Side-chain swaps in a nanobody directed at a molybdopterin synthase sulfur carrier subunit

A phenylalanine following two prolines, just short of the C-terminal Gly-Gly tail, was the most distinctive residue of the site. The target was the molybdopterin synthase sulfur carrier subunit from Actinomycetes, and the binder was a nanobody, numbered sequentially along its chain. All structures and binding outcomes here were computed, with no affinity measurements behind them.

Target sequence: MAASVTVRYFAGARAAAGVETETRDAGTLDELVGQIVETHGERLEKVLTACSFLVDGTQTRDRSLALAPGAVVDVLPPFAGG

Starting binder sequence: QVQLQESGGGLVQAGGSLRLSCAASGIISKDPLWAWYRQTPGKQRERIAIINFGGIEFYVDSVKGRFTISRDDAKNTMYLQMNSLIPEDTAVYYCNLIDDYGGELHEFWGRGTQVTVSS

At the outset, the binder's CDR3 lay against that residue, Phe79, and the nearby target residues Phe10, Ala11 and Leu76, while CDR2 met target Arg8, Asp56, Gly57 and Asp74. A script made each design by swapping binder residues in the best design so far, called the template.

Design 1 was P32N+I56R. Binder Pro32 in CDR1 had no steady contact, and Ile56 in CDR2 only grazed target Val72. The predicted effect on binding was a reduction. No reliable placement on the target emerged. Losing proline may have loosened CDR1, but the swaps were not tested separately.

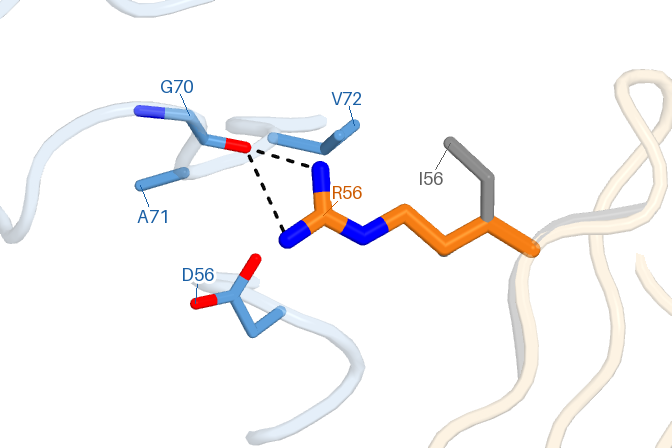
I56R near target Asp56 and Val72, with the old side chain gray, the new one orange and target residues blue. In every panel, a dashed line is a polar contact in that particular model; the description keeps to bonds found in a majority of the models.

Design 2 was N52S+F53K+I98L. Binder Asn52 had hydrogen-bonded to target Arg8 and Asp74, Phe53 had brushed target Arg8 and Thr21, and Ile98 in CDR3 had rested on target Phe79. Binding was predicted to weaken, and the complex was too uncertain to interpret. A lysine near Arg8 could have brought charge repulsion.

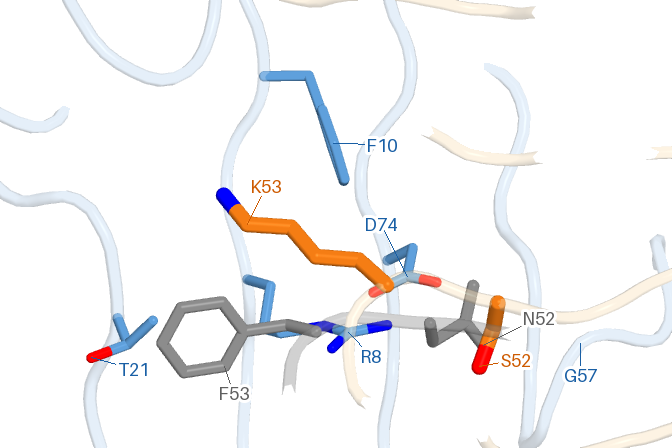
N52S+F53K near target Arg8, Thr21 and Asp74.

Design 3 was N52T+I56R+F58N, all in CDR2. Binder Asn52 and Ile56 had the contacts described above, and Phe58 had covered target Asp56, Gly57 and Val72. The binder was now expected to bind more readily, and this design became the template. Thr52 lay against target Gly57, Arg56 formed a salt bridge with target Asp56 while packing on Val72, and Asn58 hydrogen-bonded to target Thr58. Binder Phe53 reached target Leu76, while CDR1 lost its salt bridges to target Glu20 and Arg14. Polar partners probably suited this acidic patch better than hydrophobic ones. I56R had also appeared in design 1, so it did not guarantee a gain.

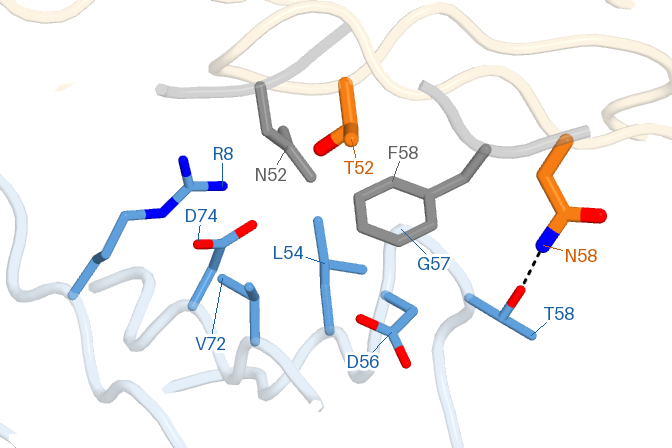
F58N+N52T near target Asp56, Gly57, Thr58 and Asp74.

Design 4 was D31N+I98L+E107Q. Binder Asp31 had no stable partner in this template, while Ile98 and Glu107 both lay against target Phe79. The swaps greatly reduced predicted affinity, leaving no dependable binding geometry. Leucine branches farther from the backbone than isoleucine and may have fitted the ring poorly, though its effect was not isolated.

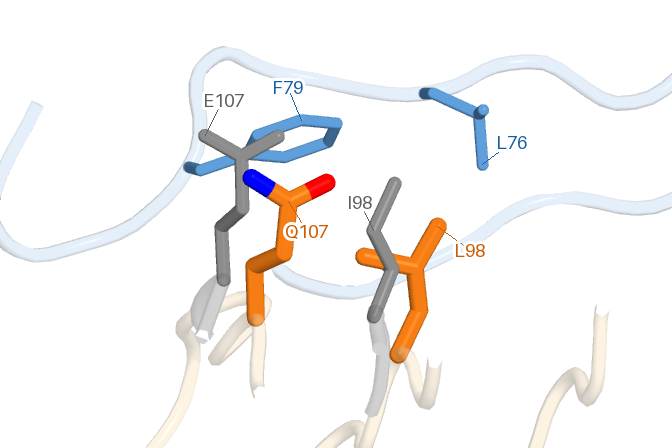
I98L+E107Q beside target Leu76 and Phe79.

Design 5 was N58D+L105I. Binder Asn58 had hydrogen-bonded to target Thr58. Leu105 in CDR3 had nestled among target Phe10, Leu76, Pro77 and Phe79, pairing its backbone with that of Ala80. With these swaps, the modelled binder appeared to bind far less tightly and found no convincing position. Aspartate may have been repelled by target Asp56, and isoleucine may have misfitted the hydrophobic cluster.

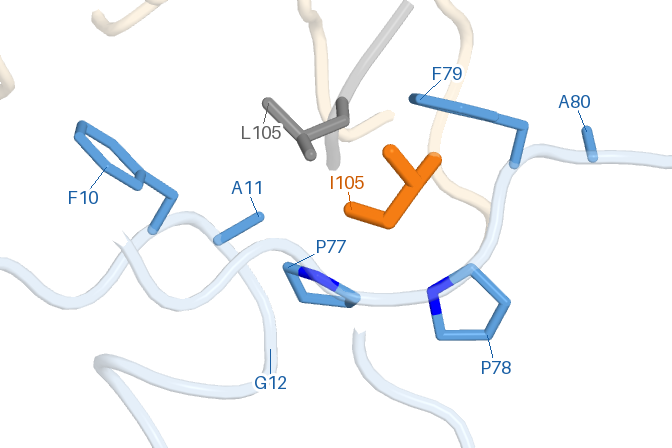
L105I among target Phe10, Pro77, Phe79 and Ala80.

Design 6 was L105E+H106D. Binder Leu105 had filled that cluster, whereas His106 had only skimmed target Phe79 and Ala80. The computed effect on binding was a large reduction, with no trustworthy complex. Burying a carboxylate among nonpolar side chains is costly, which made Glu105 the likelier cause.

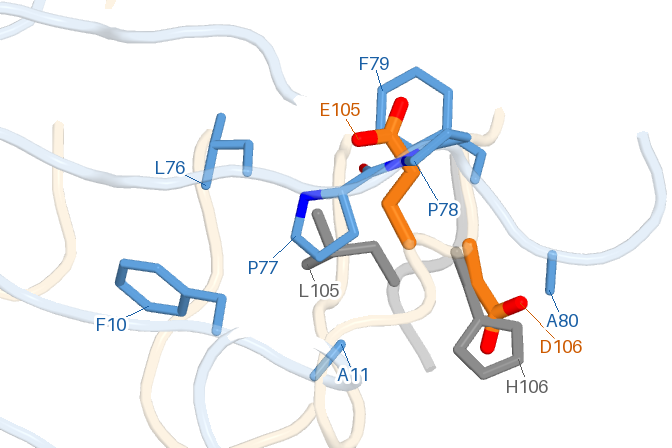
L105E+H106D, overlaid on the template's pose, near target Phe10, Leu76, Phe79 and Ala80.

Design 7 was F53S+I98L. Binder Phe53 had leaned on target Phe10 and Leu76 and made a backbone hydrogen bond to Arg8, and Ile98 had touched target Phe79. Predicted binding was much weaker, and the binder's position was unresolved. Serine could not have supplied the ring's packing, but the recurring I98L was also suspect.

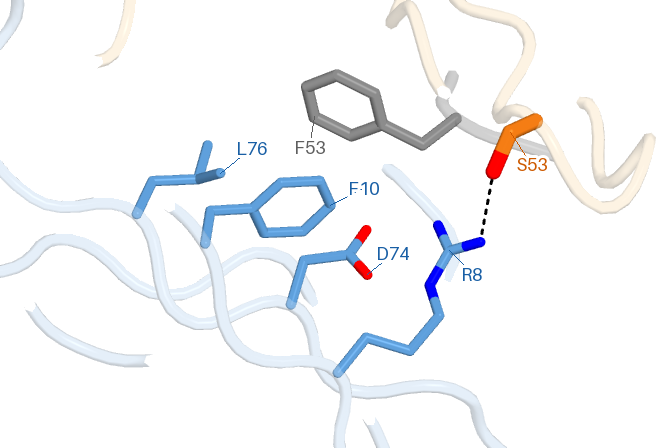
F53S near target Arg8, Phe10 and Leu76.

Design 8 was F53I+R56Y. Binder Phe53 had met target Arg8, Phe10 and Leu76, and Arg56 had paired with target Asp56 beside Val72. The binder was expected to bind far less readily, and no credible arrangement was found. Tyrosine could not preserve the salt bridge, a plausible cost alongside the reshaping of position 53.

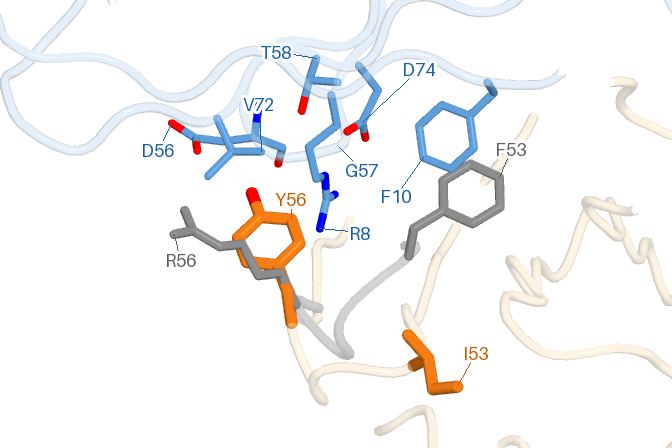
R56Y+F53I, overlaid on the template's pose, near target Arg8, Phe10, Asp56 and Val72.

Design 9 was D100L+L105I. Binder Asp100 in CDR3 had formed a salt bridge with target Arg14, hydrogen-bonded to the Ala11 backbone and touched Phe10, while Leu105 had occupied the hydrophobic cluster. The swaps sharply lowered predicted affinity and left the docking uncertain. Leucine at 100 could make neither polar interaction, so CDR3 may have lost its polar and nonpolar holds together.

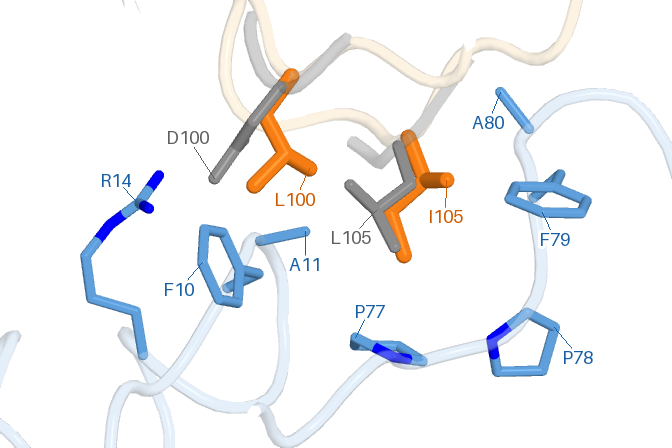
L105I+D100L, overlaid on the template's pose, near target Phe10, Ala11, Arg14 and Phe79.

Design 10 was L33I+T52N+I98L. Binder Leu33 had just reached target Leu54, Thr52 had rested on target Gly57, and Ile98 on target Phe79. With these swaps, the binder appeared in the prediction to bind much less tightly, without a settled orientation. The old contacts did little to explain so large a loss from such conservative changes, although I98L was again present.

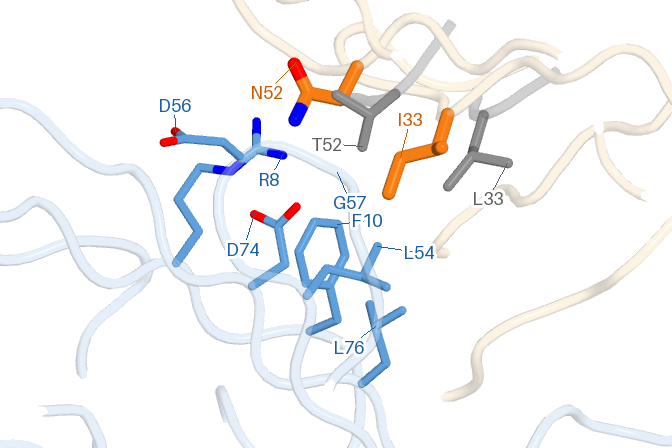
T52N+L33I near target Leu54, Gly57 and Asp74.

Design 11 was R56K+L105V+E107Q. Binder Arg56 had paired with target Asp56, Leu105 had sat in the cluster, and Glu107 had flanked target Phe79. The predicted effect was a steep reduction in binding, again without a usable model of the complex. Lysine kept the positive charge, whereas the shorter valine may have left the cluster underfilled.

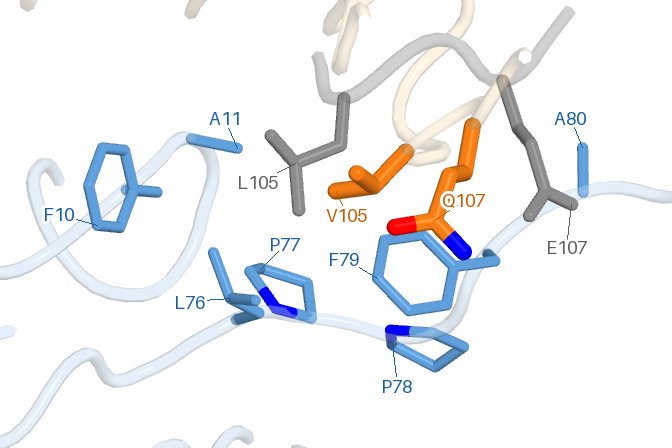
L105V+E107Q near target Phe10, Leu76, Pro77 and Phe79.

Design 12 was H106Y+E107Q. Binder His106 had made only glancing contact with target Phe79 and Ala80, and Glu107 had lain against Phe79. Computed binding improved, and this design became the template. Tyr106 packed against target Ala80, and Gln107 kept the Phe79 contact. Elsewhere, binder Leu33 settled on target Phe10 and Leu76, and Asp31 gained a backbone hydrogen bond to target Arg8. Binder Phe53 lost its hydrogen bond to Arg8 and its Phe10 contact, and Thr52 left target Gly57. A larger ring and a neutral amide plausibly suited the nonpolar tail, though neither could be credited alone.

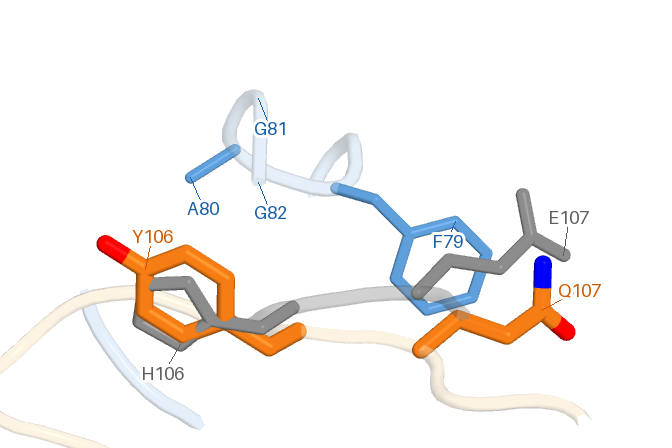
H106Y+E107Q beside target Phe79, Ala80 and Gly81.

Design 13 was D31N+F53T. Binder Asp31 had held target Arg8 through a salt bridge and a backbone hydrogen bond, and Phe53 had lain across target Thr6, Arg8 and Thr21. The binder was predicted to bind less readily. Asn31 hydrogen-bonded to target Glu20 instead, Thr53 found no lasting partner, and binder Leu33 lost target Leu76. Releasing Arg8 from both positions probably loosened this side of the interface.

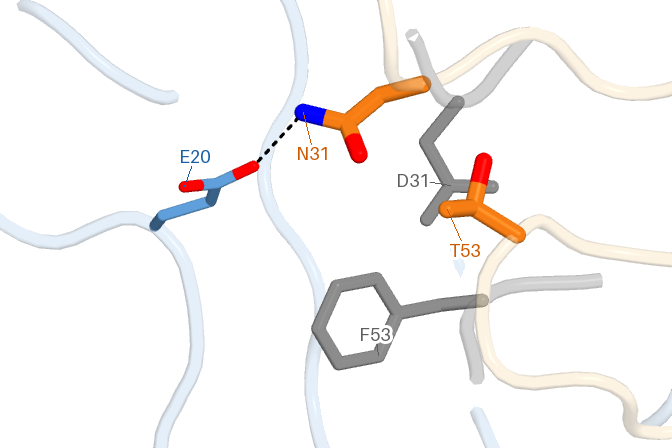
F53T+D31N near target Glu20, with the old binder overlaid on the new pose.

Design 14 was F53T+G103D. Binder Phe53 had the same contacts with target Thr6, Arg8 and Thr21, and Gly103 in CDR3 had scarcely touched target Ala11 and Gly12. The swaps enhanced predicted affinity, and this design became the template. Thr53 hydrogen-bonded to target Arg8 and Asp74 and packed on Arg8 and Val72, while Asp103 paired backbones with target Gly12. Binder Thr52 gained a hydrogen bond to target Asp74, as did the Gly102 backbone to target Arg14. A small hydroxyl side chain seemed to suit the charged strands, but the contrast with design 13 suggested that this depended on retaining Asp31, adding Asp103, or both.

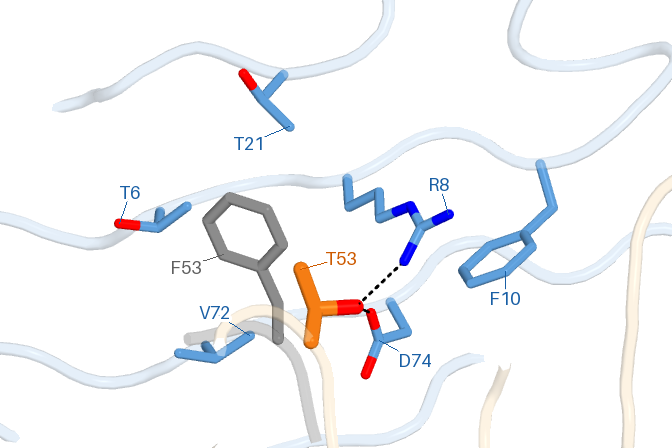
F53T near target Arg8, Val72 and Asp74.

Design 15 was D31N+G54L. Binder Asp31 had engaged target Arg8 by salt bridge, packing and backbone hydrogen bond, while Gly54 in CDR2 had no regular contact. With these swaps, the modelled binder appeared to bind less tightly. Asn31 hydrogen-bonded to target Arg8 and Glu20, Leu54 packed on target Arg8 and Val72, and Asn58 reached target Gly57. However, binder Thr52 lost target Asp74, and Thr53 lost its Arg8 hydrogen bond and Val72 contact. The added packing apparently did not offset the disturbed polar network.

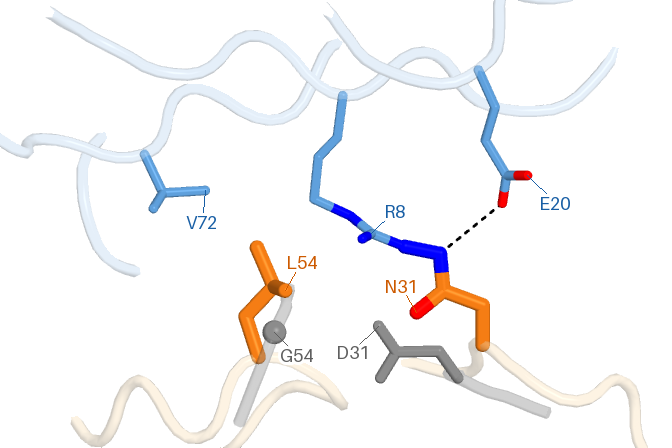
D31N+G54L near target Arg8, Glu20 and Val72.

Design 16 was G54L+E104L. Binder Gly54 had lacked a partner, and Glu104 had rested on target Ala80. The predicted effect on binding was about neutral, so the template was kept. Leu54 lay against target Thr6 and Val72, and Leu104 retained the Ala80 contact. Binder Asp31 lost its salt bridge to target Arg8 and sat near the like-charged Glu20, so gains and losses may have cancelled. The result also pointed toward D31N as the costlier swap in design 15.

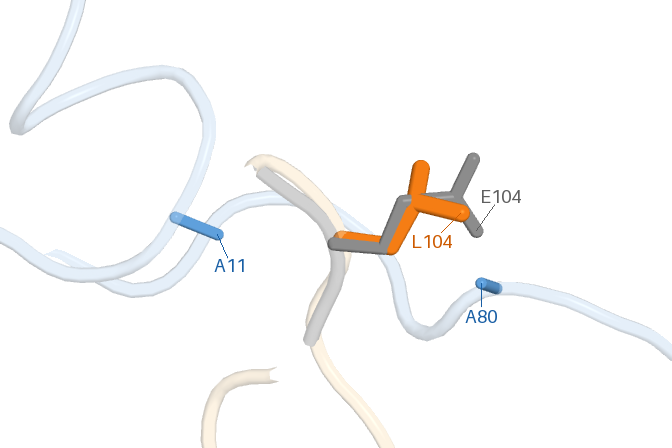
E104L beside target Ala11 and Ala80.

Design 17 was K30S+D31N+E57T. Binder Lys30 and Glu57 had no persistent contacts, while Asp31 had gripped target Arg8. Predicted binding was greatly weakened. Ser30 and Thr57 remained unengaged, and Asn31 kept only a hydrogen bond to Arg8. Binder Thr53 lost its hold on target Arg8, and Thr52 traded its hydrogen bond to target Asp74 for packing on Arg8. Neutralizing position 31 may again have unsettled CDR2, although the contacts did not explain why the loss was so large.

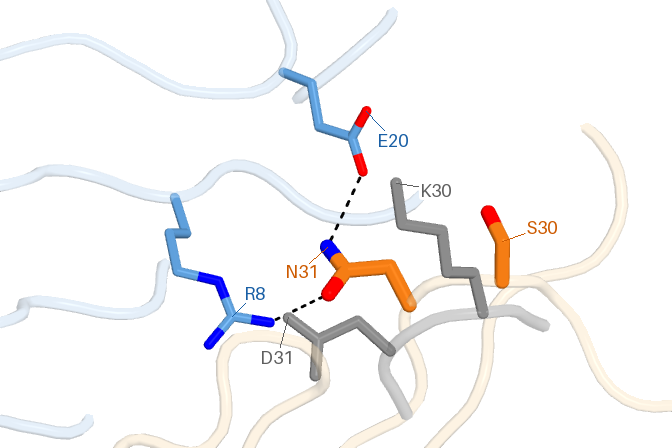
D31N+K30S near target Arg8 and Glu20.

The best design overall was design 14, carrying N52T+F53T+I56R+F58N+G103D+H106Y+E107Q. It was predicted to bind far better than the starting nanobody, with moderate confidence in the modelled interface.

Final binder sequence: QVQLQESGGGLVQAGGSLRLSCAASGIISKDPLWAWYRQTPGKQRERIAIITTGGRENYVDSVKGRFTISRDDAKNTMYLQMNSLIPEDTAVYYCNLIDDYGDELYQFWGRGTQVTVSS

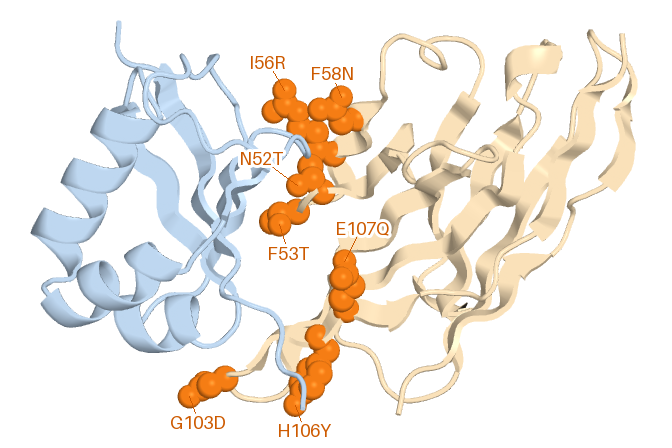
The whole final complex, with the target pale blue, the binder pale orange and the side chains that differ from the start as orange spheres.

The predictions favored a binder that met the target's nonpolar patch with close-fitting side chains and its charged residues with polar partners. Binder Leu105 filled the cluster of target Phe10, Leu76, Pro77 and Phe79, supported by Leu33 and Ile98, while aromatic Tyr106 and neutral Gln107 lined target Ala80 and Phe79. Acids at binder positions 31 and 100 paired with target Arg8 and Arg14, and the CDR3 backbone bonded to target Gly12 and Ala80. In CDR2, the models preferred small hydroxyl side chains at 52 and 53 for target Asp74 and Arg8, and arginine at 56 with a neutral amide at 58 for target Asp56.

The predictions argued against replacing Leu105 with isoleucine, valine or glutamate, against I98L and D31N, and against removing the charge at binder positions 56 or 100. Extra hydrophobic bulk at 54 and 104 brought no computed gain. Because every swap was tested alongside others, these preferences remained inferences from combinations.